# Recognition of an S-layer homology protein by an antibody Fv

The target was an S-layer homology domain-containing protein from Kocuria palustris, possibly a single domain of it: GWSDGTFRPNENIHRDAMAAVAYRMAGSPAYTPPRVSPYRDVAPGSQFYKEITWARSQGLLTGWADGTFRPTADIDRNATAALLYRMSGSPAYTA

The starting Fv: VH: QVQLKESGPGLVAPSQSLSITCTVSGFSLTSRGVHWVRQPPGKGLEWLGIIFGDGFKSYDSALMSRLSISKDNSKSQVFLKMNSLQSTDTAMYYCASPDSSRYEALDYWGQGTLVTVSA VL: DVLMTQTPLSLPVSLGDQASISCRSSQILGLFDRETELEWYLQKPGQSPKLLIYKVSNRASGVPDRFSGSGSGTDFTLKISGVEAEDLGVYYCFQSSQLPLTFGGGTQLEIK

Here is the predicted structure of the unmutated complex.
């Protein structure tokens, strides 16, 4: 909700944005993304490439067997909650 | 009728490179991916990698520094290359392909080709 | 990467028994935004693997109804009701939900 002045926070978030949220919640750890993308639809140097590949490395947000990440697909509230629960349910301290 | 057939060198010395060809019929290489799987004698199946119809590739993480998959769409051939061979690379090598119309499972397999890495 | 752990490694049975093979993944397969892609293959001696079950529970064409698959999340099971001699061989689970794709270690079904 943008042009109408209203906003439906947390109802829809893109998968690429969710990777960025997860990365920040983890404390923005030092991470060097791979030179060659593991995903056919996420180019190196794209806006969230580091966060997406980091989330993959942690098993938090992974792609499909067709090689896509689907960065602009929406994650609904239930999937978002499951992801955040997974992060909190992995109590190993991450810096 | 989908068919895949592997052709390889048989015996290869350590430290050399392995090259195996998978020849397919019954589908176009631009329309579906081809997977490579190996099986060391007496051991389990190991997925090695895939080349998709558009040429995108993915490899097993432990082997990716030594593997290369490529293809020639016009000849219906997919190539597996593996460098720096060790005796532990002795295995039956298979190519396999899904029926892309229904699911991601590997419906079609070649007969396999045995590669022995021996000093 | 997703590690697939099969148990048991060897399963001796008498013909006509029920057999049950377990496969466990190191990560949840099929979160809310994805369908679970998990397969079972049978490899008889000297043969290429043959697809038995796809998408957890669907029998491939020509597979007898004595084979059934089930499970979700990280735990999956293949059951064979009334084992026949033609069912002997090595069974592999395989996750095709995310790259890299990974096999379980295999379960040998053999006669007592």
């Amino acid at each position: 909700g943008w042009s109408d002045g209203t906003f439906r926070p947390n109802e829809n978030i893109h998968r690429d944005a969710m990777a960025a949220v997860a990365y920040r919640m983890a404390g923005s750890p030092a991470y060097t993304p791979p030179r060659v993308s593991p995903y056919r639809d996420v180019a190196p140097g794209s806006q969230f490439y580091k966060e997406i590949t980091w989330a993959r490395s942690q098993g938090l947000l992974t792609g499909w067997a067709d090689g896509t990440f689907r960065p602009t697909a929406d994650i609904d509230r239930n999937a978002t909650a499951a992801l955040l629960y997974r992060m909190s349910g992995s109590p190993a301290y991450t810096a | 009728q989908v068919q895949l057939k592997e052709s390889g060198p048989g015996l290869v010395a350590p430290s050399q490179s392995l090259s195996i060809t998978c020849t397919v019929s019954g589908f176009s290489l631009t329309s579906r991916g081809v997977h490579w799987v190996r099986q060391p004698p007496g051991k389990g199946l190991e997925w090695l990698g895939i080349i998709f119809g558009d040429g995108f590739k993915s490899y097993d993480s432990a082997l990716m520094s030594r593997l290369s998959i490529s293809k020639d769409n016009s000849k219906s051939q997919v190539f597996l290359k593996m460098n720096s061979l060790q005796s532990t690379d002795t295995a039956m090598y298979y190519c396999a392909s899904p029926d892309s119309s229904r699911y991601e499972a590997l419906d079609y397999w070649g007969q396999g080709t045995l590669v022995t890495v021996s000093a | 990467d997703v590690l697939m752990t099969q148990t048991p490694l060897s399963l001796p049975v008498s013909l006509g028994d029920q057999a049950s093979i377990s496969c466990r993944s190191s990560q949840i397969l099929g979160l809310f935004d994805r369908e679970t892609e998990l397969e079972w293959y049978l490899q008889k001696p000297g043969q290429s693997p043959k697809l038995l079950i796809y998408k957890v529970s669907n029998r491939a064409s020509g597979v007898p109804d004595r084979f059934s698959g089930s499970g979700s999340g990280t735990d999956f099971t293949l059951k064979i009701s009334g084992v026949e001699a033609e069912d002997l061989g090595v069974y592999y689970c395989f996750q095709s939900s995310q790259l890299p794709l990974t096999f379980g270690g295999g379960t040998q079904l053999e006669i007592k």

The site centered on a target loop running from G59 to G67, flanked by a second loop bearing Y39 and R40 and by helical residues such as A79. CDR-H2 faced Y39, R40 and D66, while CDR-L1 and CDR-L3 met T62 through A65. Antibody residues are marked VH or VL and numbered sequentially along each chain; unmarked residues belong to the target. All structures and binding effects were computed rather than measured, and may be mistaken.

## 1. VL D33G/L99T

VL D33 had no steady contact, while VL L99 rested on target A65. The pair was predicted to impair binding severely, and no reliable pose emerged. Threonine offers less nonpolar surface and glycine can loosen a loop, so either might have contributed.

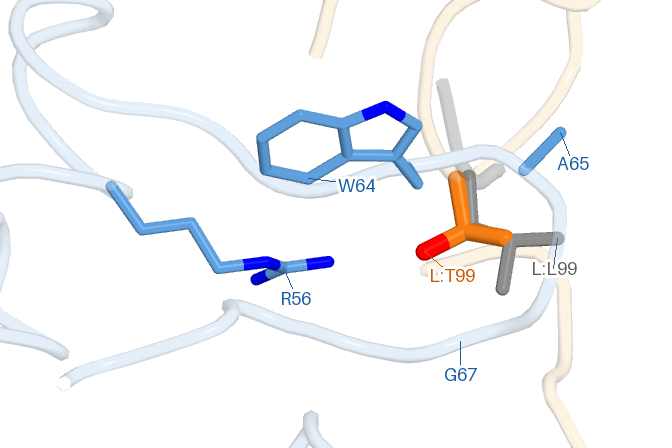
VL L99T near target W64, A65 and G67, with the old side chain gray, the new one orange and target residues blue. These views use one predicted model apiece and draw its polar contacts as dashes; some don't hold up in repeat predictions, and the text doesn't count them.

## 2. VH F56Y/VL L99W

VH F56 lay against target Y39 and R40, and VL L99 against A65. This candidate greatly underperformed the starting design in silico and could not be placed with confidence. Tryptophan may have been too bulky beside A65, though the added tyrosine hydroxyl could also have mattered.

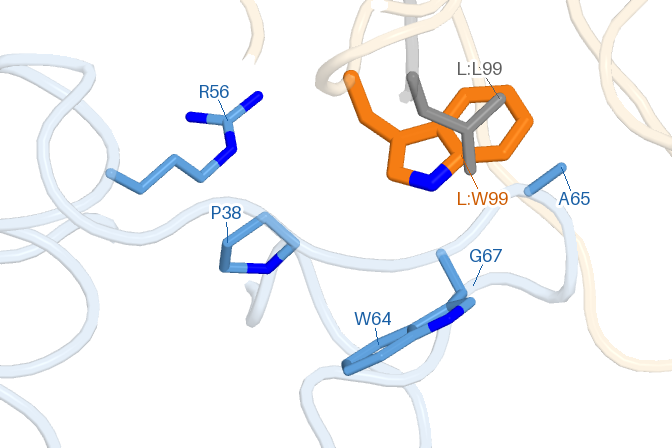
VL L99W near target W64, A65 and G67.

## 3. VH F52W/VL R34V

VH F52 packed against target R40 and D66. VL R34 hydrogen-bonded to T62 and to the backbone of T62 and G63, and leaned on W64. The modelled interaction became much weaker, with no dependable pose. Valine cannot supply arginine's hydrogen bonds, a plausible cost whatever the larger VH ring did.

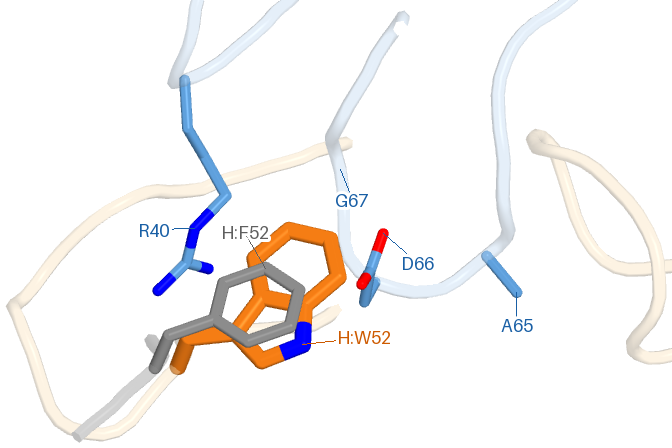
VH F52W near target R40, D66 and G67.

## 4. VH F56Y/VL D33L

These mutations added a hydroxyl to the ring facing target Y39 and R40 and removed the charge of VL D33, which lacked a steady partner. They were predicted to be highly damaging, and the complex was left undefined. Tyrosine had now appeared in two losing pairs, but its own effect remained unknown.

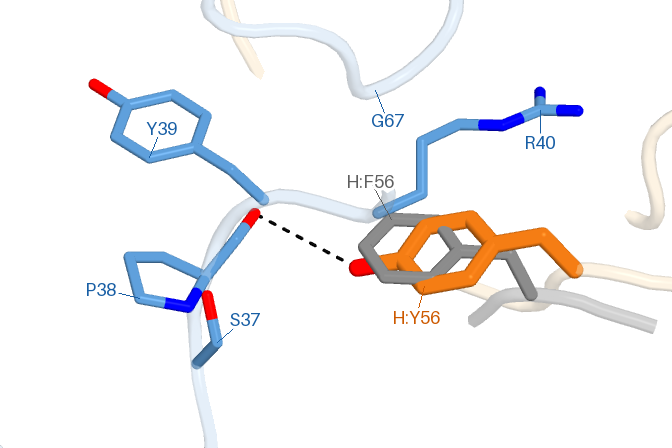
VH F56Y near target P38, Y39 and R40.

## 5. VH F56W/VL I28D

The phenylalanine on target Y39 and R40 became tryptophan, and VL I28, without a steady contact, became aspartate. Together they were predicted to strengthen binding greatly, and the candidate became the incumbent.

VH W56 retained both partners and also reached P38 and G67, while VL D28 made no steady contact. The broader ring, which suits flat proline and glycine surfaces, probably helped by spanning the two target loops, although neither mutation was tested alone.

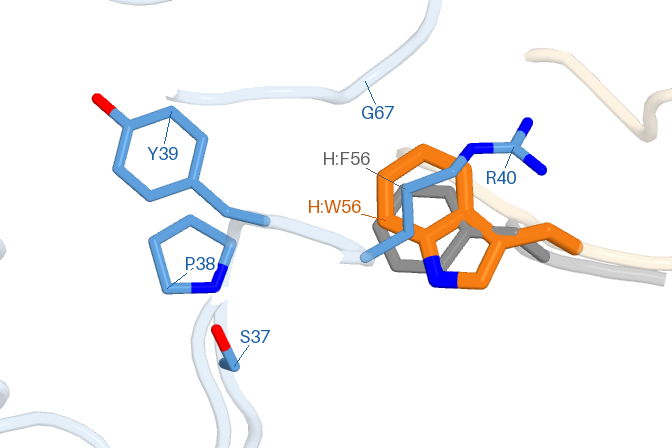
VH F56W near target P38, Y39, R40 and G67.

## 6. VH F52W/VL F32I

In the new incumbent, VH F52 touched target D66, and VL F32 covered a hydrophobic patch of L61, I75 and A79. Changing both was predicted to weaken binding sharply, and no convincing pose remained. Tryptophan at VH 52, shared with candidate 3, may have crowded the D66 loop; isoleucine's part could not be separated.

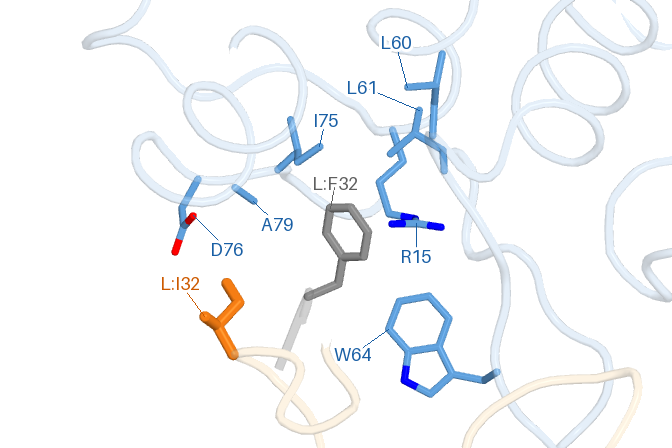
VL F32I, overlaid on the earlier design's pose, near target L61, I75 and A79.

## 7. VH D54Y/VL R34W/VL Q98Y

VH D54 formed a salt bridge with target R40. VL R34 bonded to T62 and G63 and packed on W64, though close to the like charge of R15; VL Q98 also bonded to T62. The triple mutant fell far below the incumbent in silico and had no reliable placement. Aromatic bulk was presumably a poor substitute for these directional polar contacts.

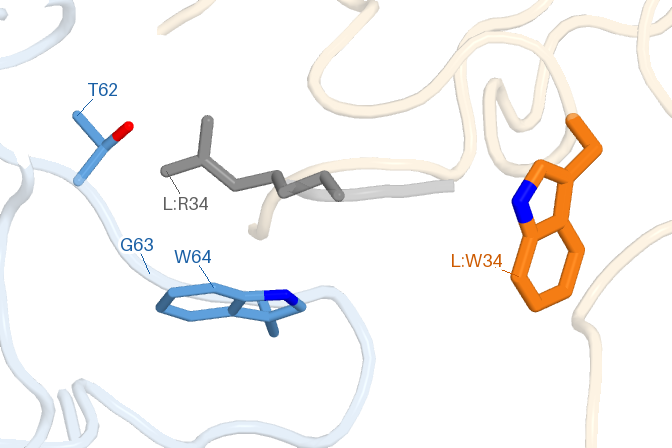
VL R34W, overlaid on the earlier design's pose, near target T62, G63 and W64.

## 8. VH D54E/VL L99V

The acid paired with target R40 was lengthened, and the aliphatic side chain on A65 was shortened. Both changes were conservative, yet the predicted damage was severe and the pose uncertain. Charge and hydrophobicity were preserved, suggesting that reach or shape mattered at one or both positions.

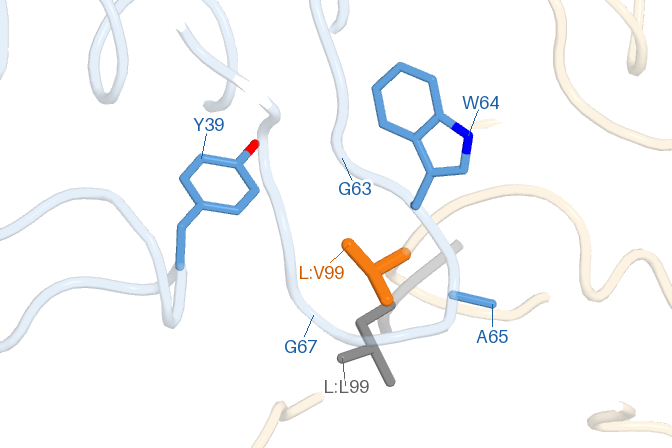
VL L99V near target W64, A65 and G67.

## 9. VH D54N/VL R34G/VL S97T

The mutations affected the salt bridge to target R40, the arginine bonded to T62 and G63, and VL S97, whose backbone hydrogen-bonded to that of A65. Binding was predicted to be greatly impaired, with no trustworthy complex. Losing both the acid's charge and the arginine side chain could account for this, leaving threonine's effect unresolved.

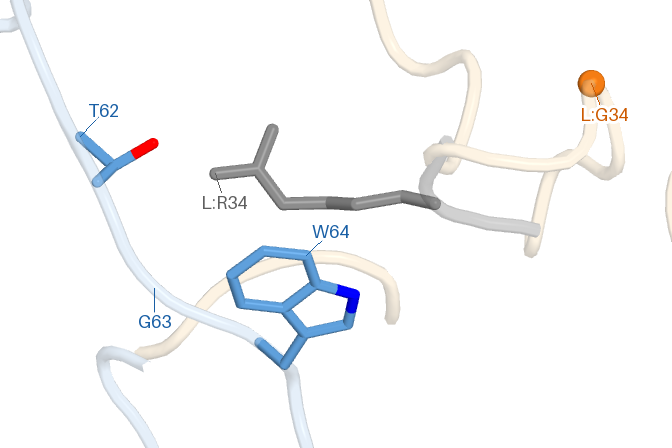
VL R34G, overlaid on the earlier design's pose, near target T62, G63 and W64.

## 10. VL L31R/L99K/L101P

VL L31 only grazed target R86, VL L99 packed against A65, and VL L101 brushed the same alanine. Replacing all three made the modelled interaction far weaker and left the pose unresolved. Added positive charge may have been unwelcome at an arginine-rich site, and proline could have distorted CDR-L3.

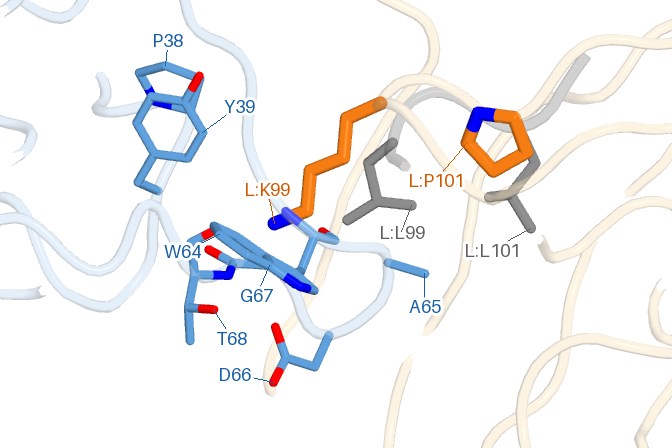
VL L99K/L101P, overlaid on the earlier design's pose, near target W64, A65 and D66.

## 11. VH F52L/VL L31F/VL L99M

The original residues packed on target D66, skimmed R86 and packed on A65, respectively. This hydrophobic exchange underperformed the incumbent by a wide margin in silico.

VH L52 still touched D66, VL F31 had no steady partner, and VL M99 kept A65 while its backbone bonded to R56. Elsewhere, VH W56 gained D66, and VL D28 and VL F32 reached R86, the former through a salt bridge. However, VL F32 left L61, and VL R34 moved away from R15 and lost its bond to the T62 backbone. A shifted CDR-L1 may have been costly, but these mixed changes did not clearly explain the loss.

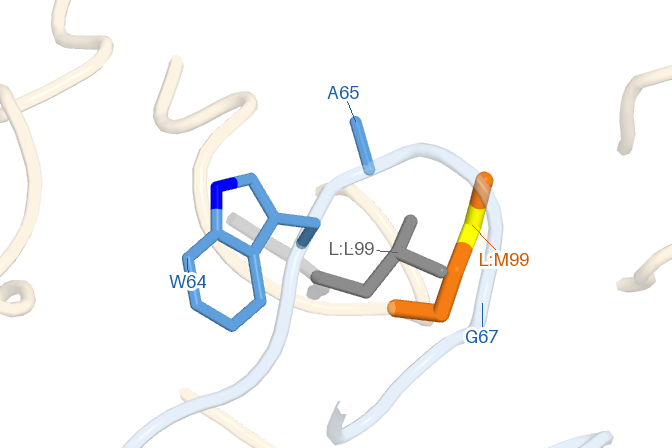
VL L99M near target W64, A65 and G67.

## 12. VL S97L/L99Y/L101Q

All three CDR-L3 residues met target A65: VL S97 through a backbone hydrogen bond, VL L99 by packing and VL L101 only marginally. Their replacement was predicted to be very damaging, and no credible pose was found. Larger side chains may have prevented the close approach that backbone pairing requires.

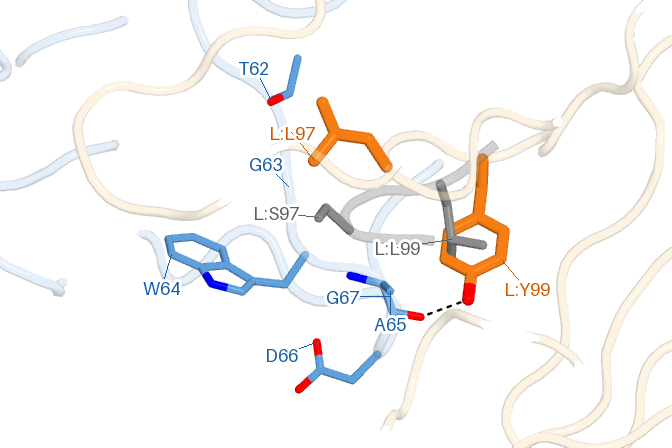
VL S97L/L99Y near target G63, W64, A65 and D66.

## 13. VH F52V/VH W56A/VL F32Y

Three aromatic residues changed: VH F52 on target D66, VH W56 across P38, Y39, R40 and G67, and VL F32 on L61, I75 and A79. Predicted binding weakened drastically, and the Fv had no well-defined position. CDR-H2 had probably lost too much packing surface, and tyrosine may have placed a hydroxyl in nonpolar surroundings.

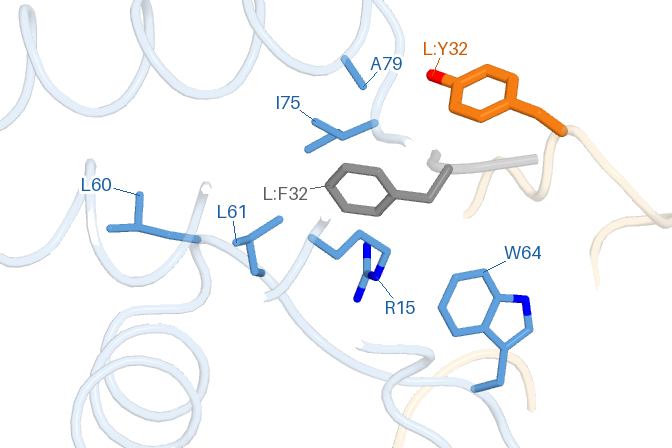
VL F32Y, overlaid on the earlier design's pose, near target L61, I75 and A79.

## 14. VH W56R/VL Q27E/VL L99I

VH W56 bridged the two target loops, VL Q27 lightly touched G59 and T62, and VL L99 lay on A65. The combination was predicted to impair binding heavily and gave no reliable pose. One likely liability was exchanging a broad ring for a positive charge beside R40.

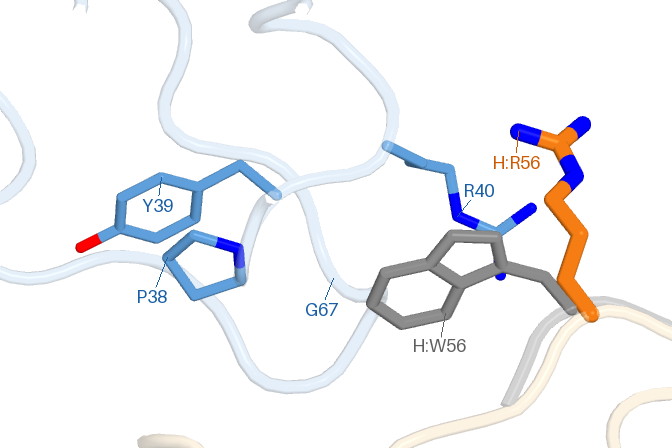
VH W56R, overlaid on the earlier design's pose, near target P38, Y39, R40 and G67.

## 15. VL F32G/R34Y

VL F32 covered target L61, I75 and A79, while VL R34 engaged T62, G63 and W64. With both replaced, the modelled interaction grew much weaker.

VL G32 made no steady contact. VL Y34 kept a hydrogen bond to T62 but lacked the backbone bonds and W64 packing. Removing the like charge near R15 apparently could not offset these losses and the uncovered hydrophobic patch.

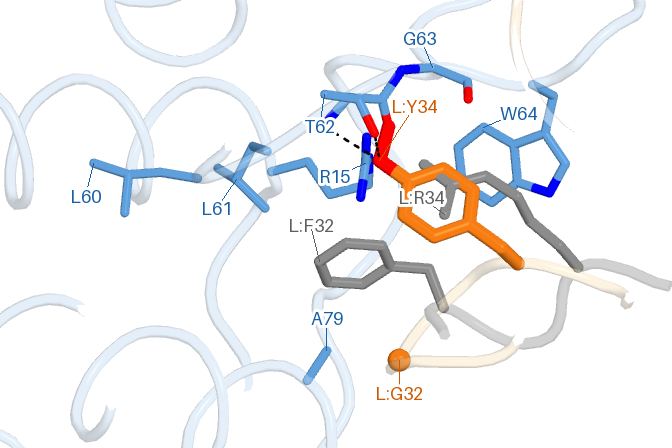
VL F32G/R34Y near target L61, T62, G63, W64 and A79.

## 16. VH W56Q/VL S97M/VL L99M

The mutations replaced the ring on target P38, Y39, R40 and G67, together with two CDR-L3 neighbors of A65. The candidate badly underperformed in silico, without a dependable pose. Glutamine probably could not reproduce the ring's packing, and methionine at VL 97 may have hindered backbone pairing.

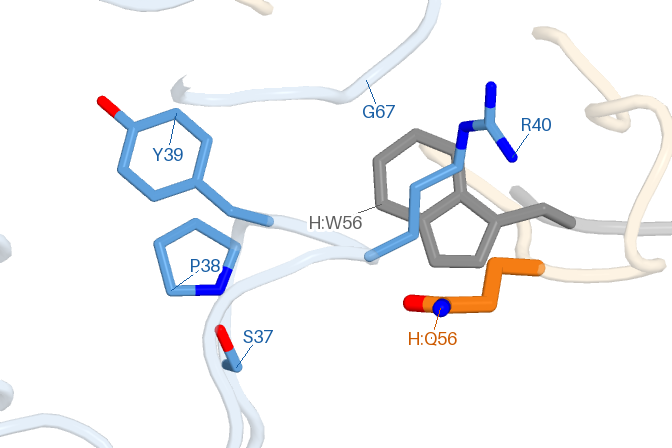
VH W56Q near target P38, Y39, R40 and G67.

## 17. VH E104Q/VL L31N/VL F32V

VH E104 had only a glancing contact with target A65, as did VL L31 with R86; VL F32 lay on L61, I75 and A79. The set was predicted to improve binding, and it replaced the incumbent.

VL N31 hydrogen-bonded to T62 and to the backbone of L60 and T62, packed against L61 and T62, and bonded through its own backbone to R86. VL V32 kept L61 and A79, exchanging I75 for L83. VL R34 lost its bond to the T62 backbone but also its proximity to R15, while VH Q104 remained peripheral.

Asparagine's small amide can both donate and accept hydrogen bonds, which suits an exposed backbone, and the compact valine may have let it approach. That was the likeliest explanation, but no mutation was isolated.

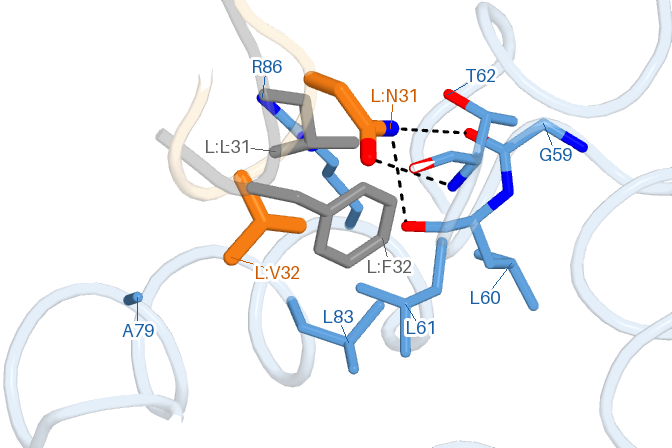
VL L31N/F32V, with the old binder overlaid on the new pose, near target L60, L61, T62, A79, L83 and R86.

## 18. VH D54S/VL D33Q/VL R34Q

VH D54 paired with target R40, and VL D33 now formed a salt bridge with R15. VL R34 bonded to T62 and the G63 backbone and packed against W64. Neutralizing all three was predicted to weaken binding severely, and no secure pose resulted. Neutral polar groups presumably could not replace the salt bridges or arginine's reach.

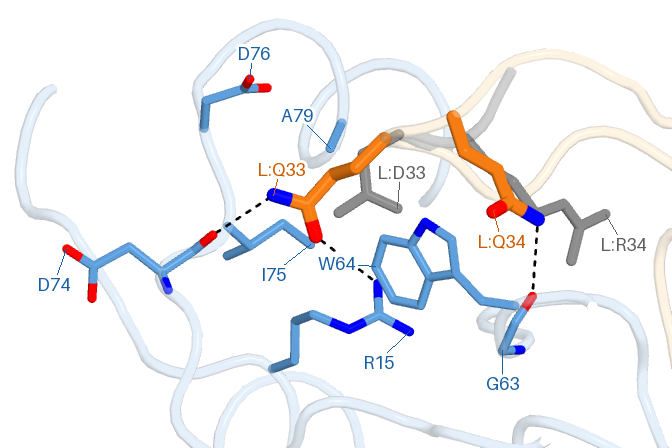
VL D33Q/R34Q near target R15, G63 and W64.

## The resulting design

Candidate 17 was the best overall, carrying VH F56W/E104Q and VL I28D/L31N/F32V. It far outperformed the starting Fv in silico, and its interface was predicted with confidence.

Its sequences: VH: QVQLKESGPGLVAPSQSLSITCTVSGFSLTSRGVHWVRQPPGKGLEWLGIIFGDGWKSYDSALMSRLSISKDNSKSQVFLKMNSLQSTDTAMYYCASPDSSRYQALDYWGQGTLVTVSA VL: DVLMTQTPLSLPVSLGDQASISCRSSQDLGNVDRETELEWYLQKPGQSPKLLIYKVSNRASGVPDRFSGSGSGTDFTLKISGVEAEDLGVYYCFQSSQLPLTFGGGTQLEIK

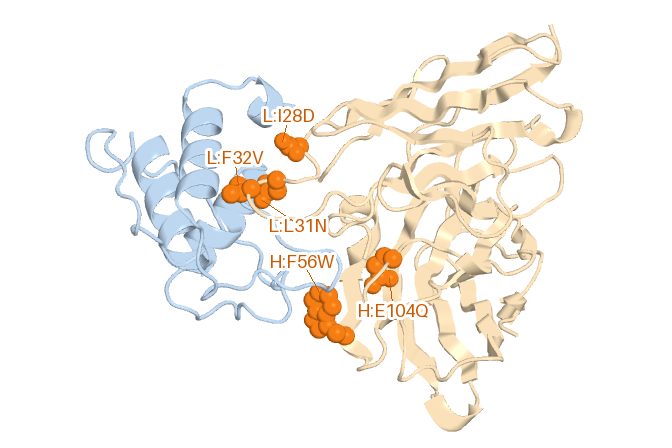
The whole final complex, with the target pale blue, the Fv pale orange and side chains that differ from the start as orange spheres.

## What the target favored

The predictions favored a broad aromatic at VH 56, best represented by tryptophan, across target P38, Y39, R40 and G67. Beside it, they favored aspartate at VH 54 for R40 and phenylalanine at VH 52 against D66.

In CDR-L1, they favored asparagine at VL 31 for the L60 to T62 backbone, accompanied by valine at VL 32 on L61, A79 and L83. Hydrophobicity alone was no guarantee there, since isoleucine appeared in a losing pair. Aspartate at VL 33 complemented R15, and arginine at VL 34 engaged T62, G63 and W64.

In CDR-L3, the preferred arrangement kept a small serine at VL 97 for backbone pairing with A65, glutamine at VL 98 bonded to T62, and leucine at VL 99 on A65. At the edge, framework VL D1 formed a salt bridge with R56, and VL Q27 packed on G59.

The models argued against removing the acids facing target arginines, adding positive charge near those arginines, shrinking the CDR-H2 rings or crowding A65. Every candidate that altered VH 52, VH 54, VL 34 or VL 99 fared much worse in silico, even with conservative substitutions. Because mutations always came in groups, these preferences applied more firmly to combinations than to single residues.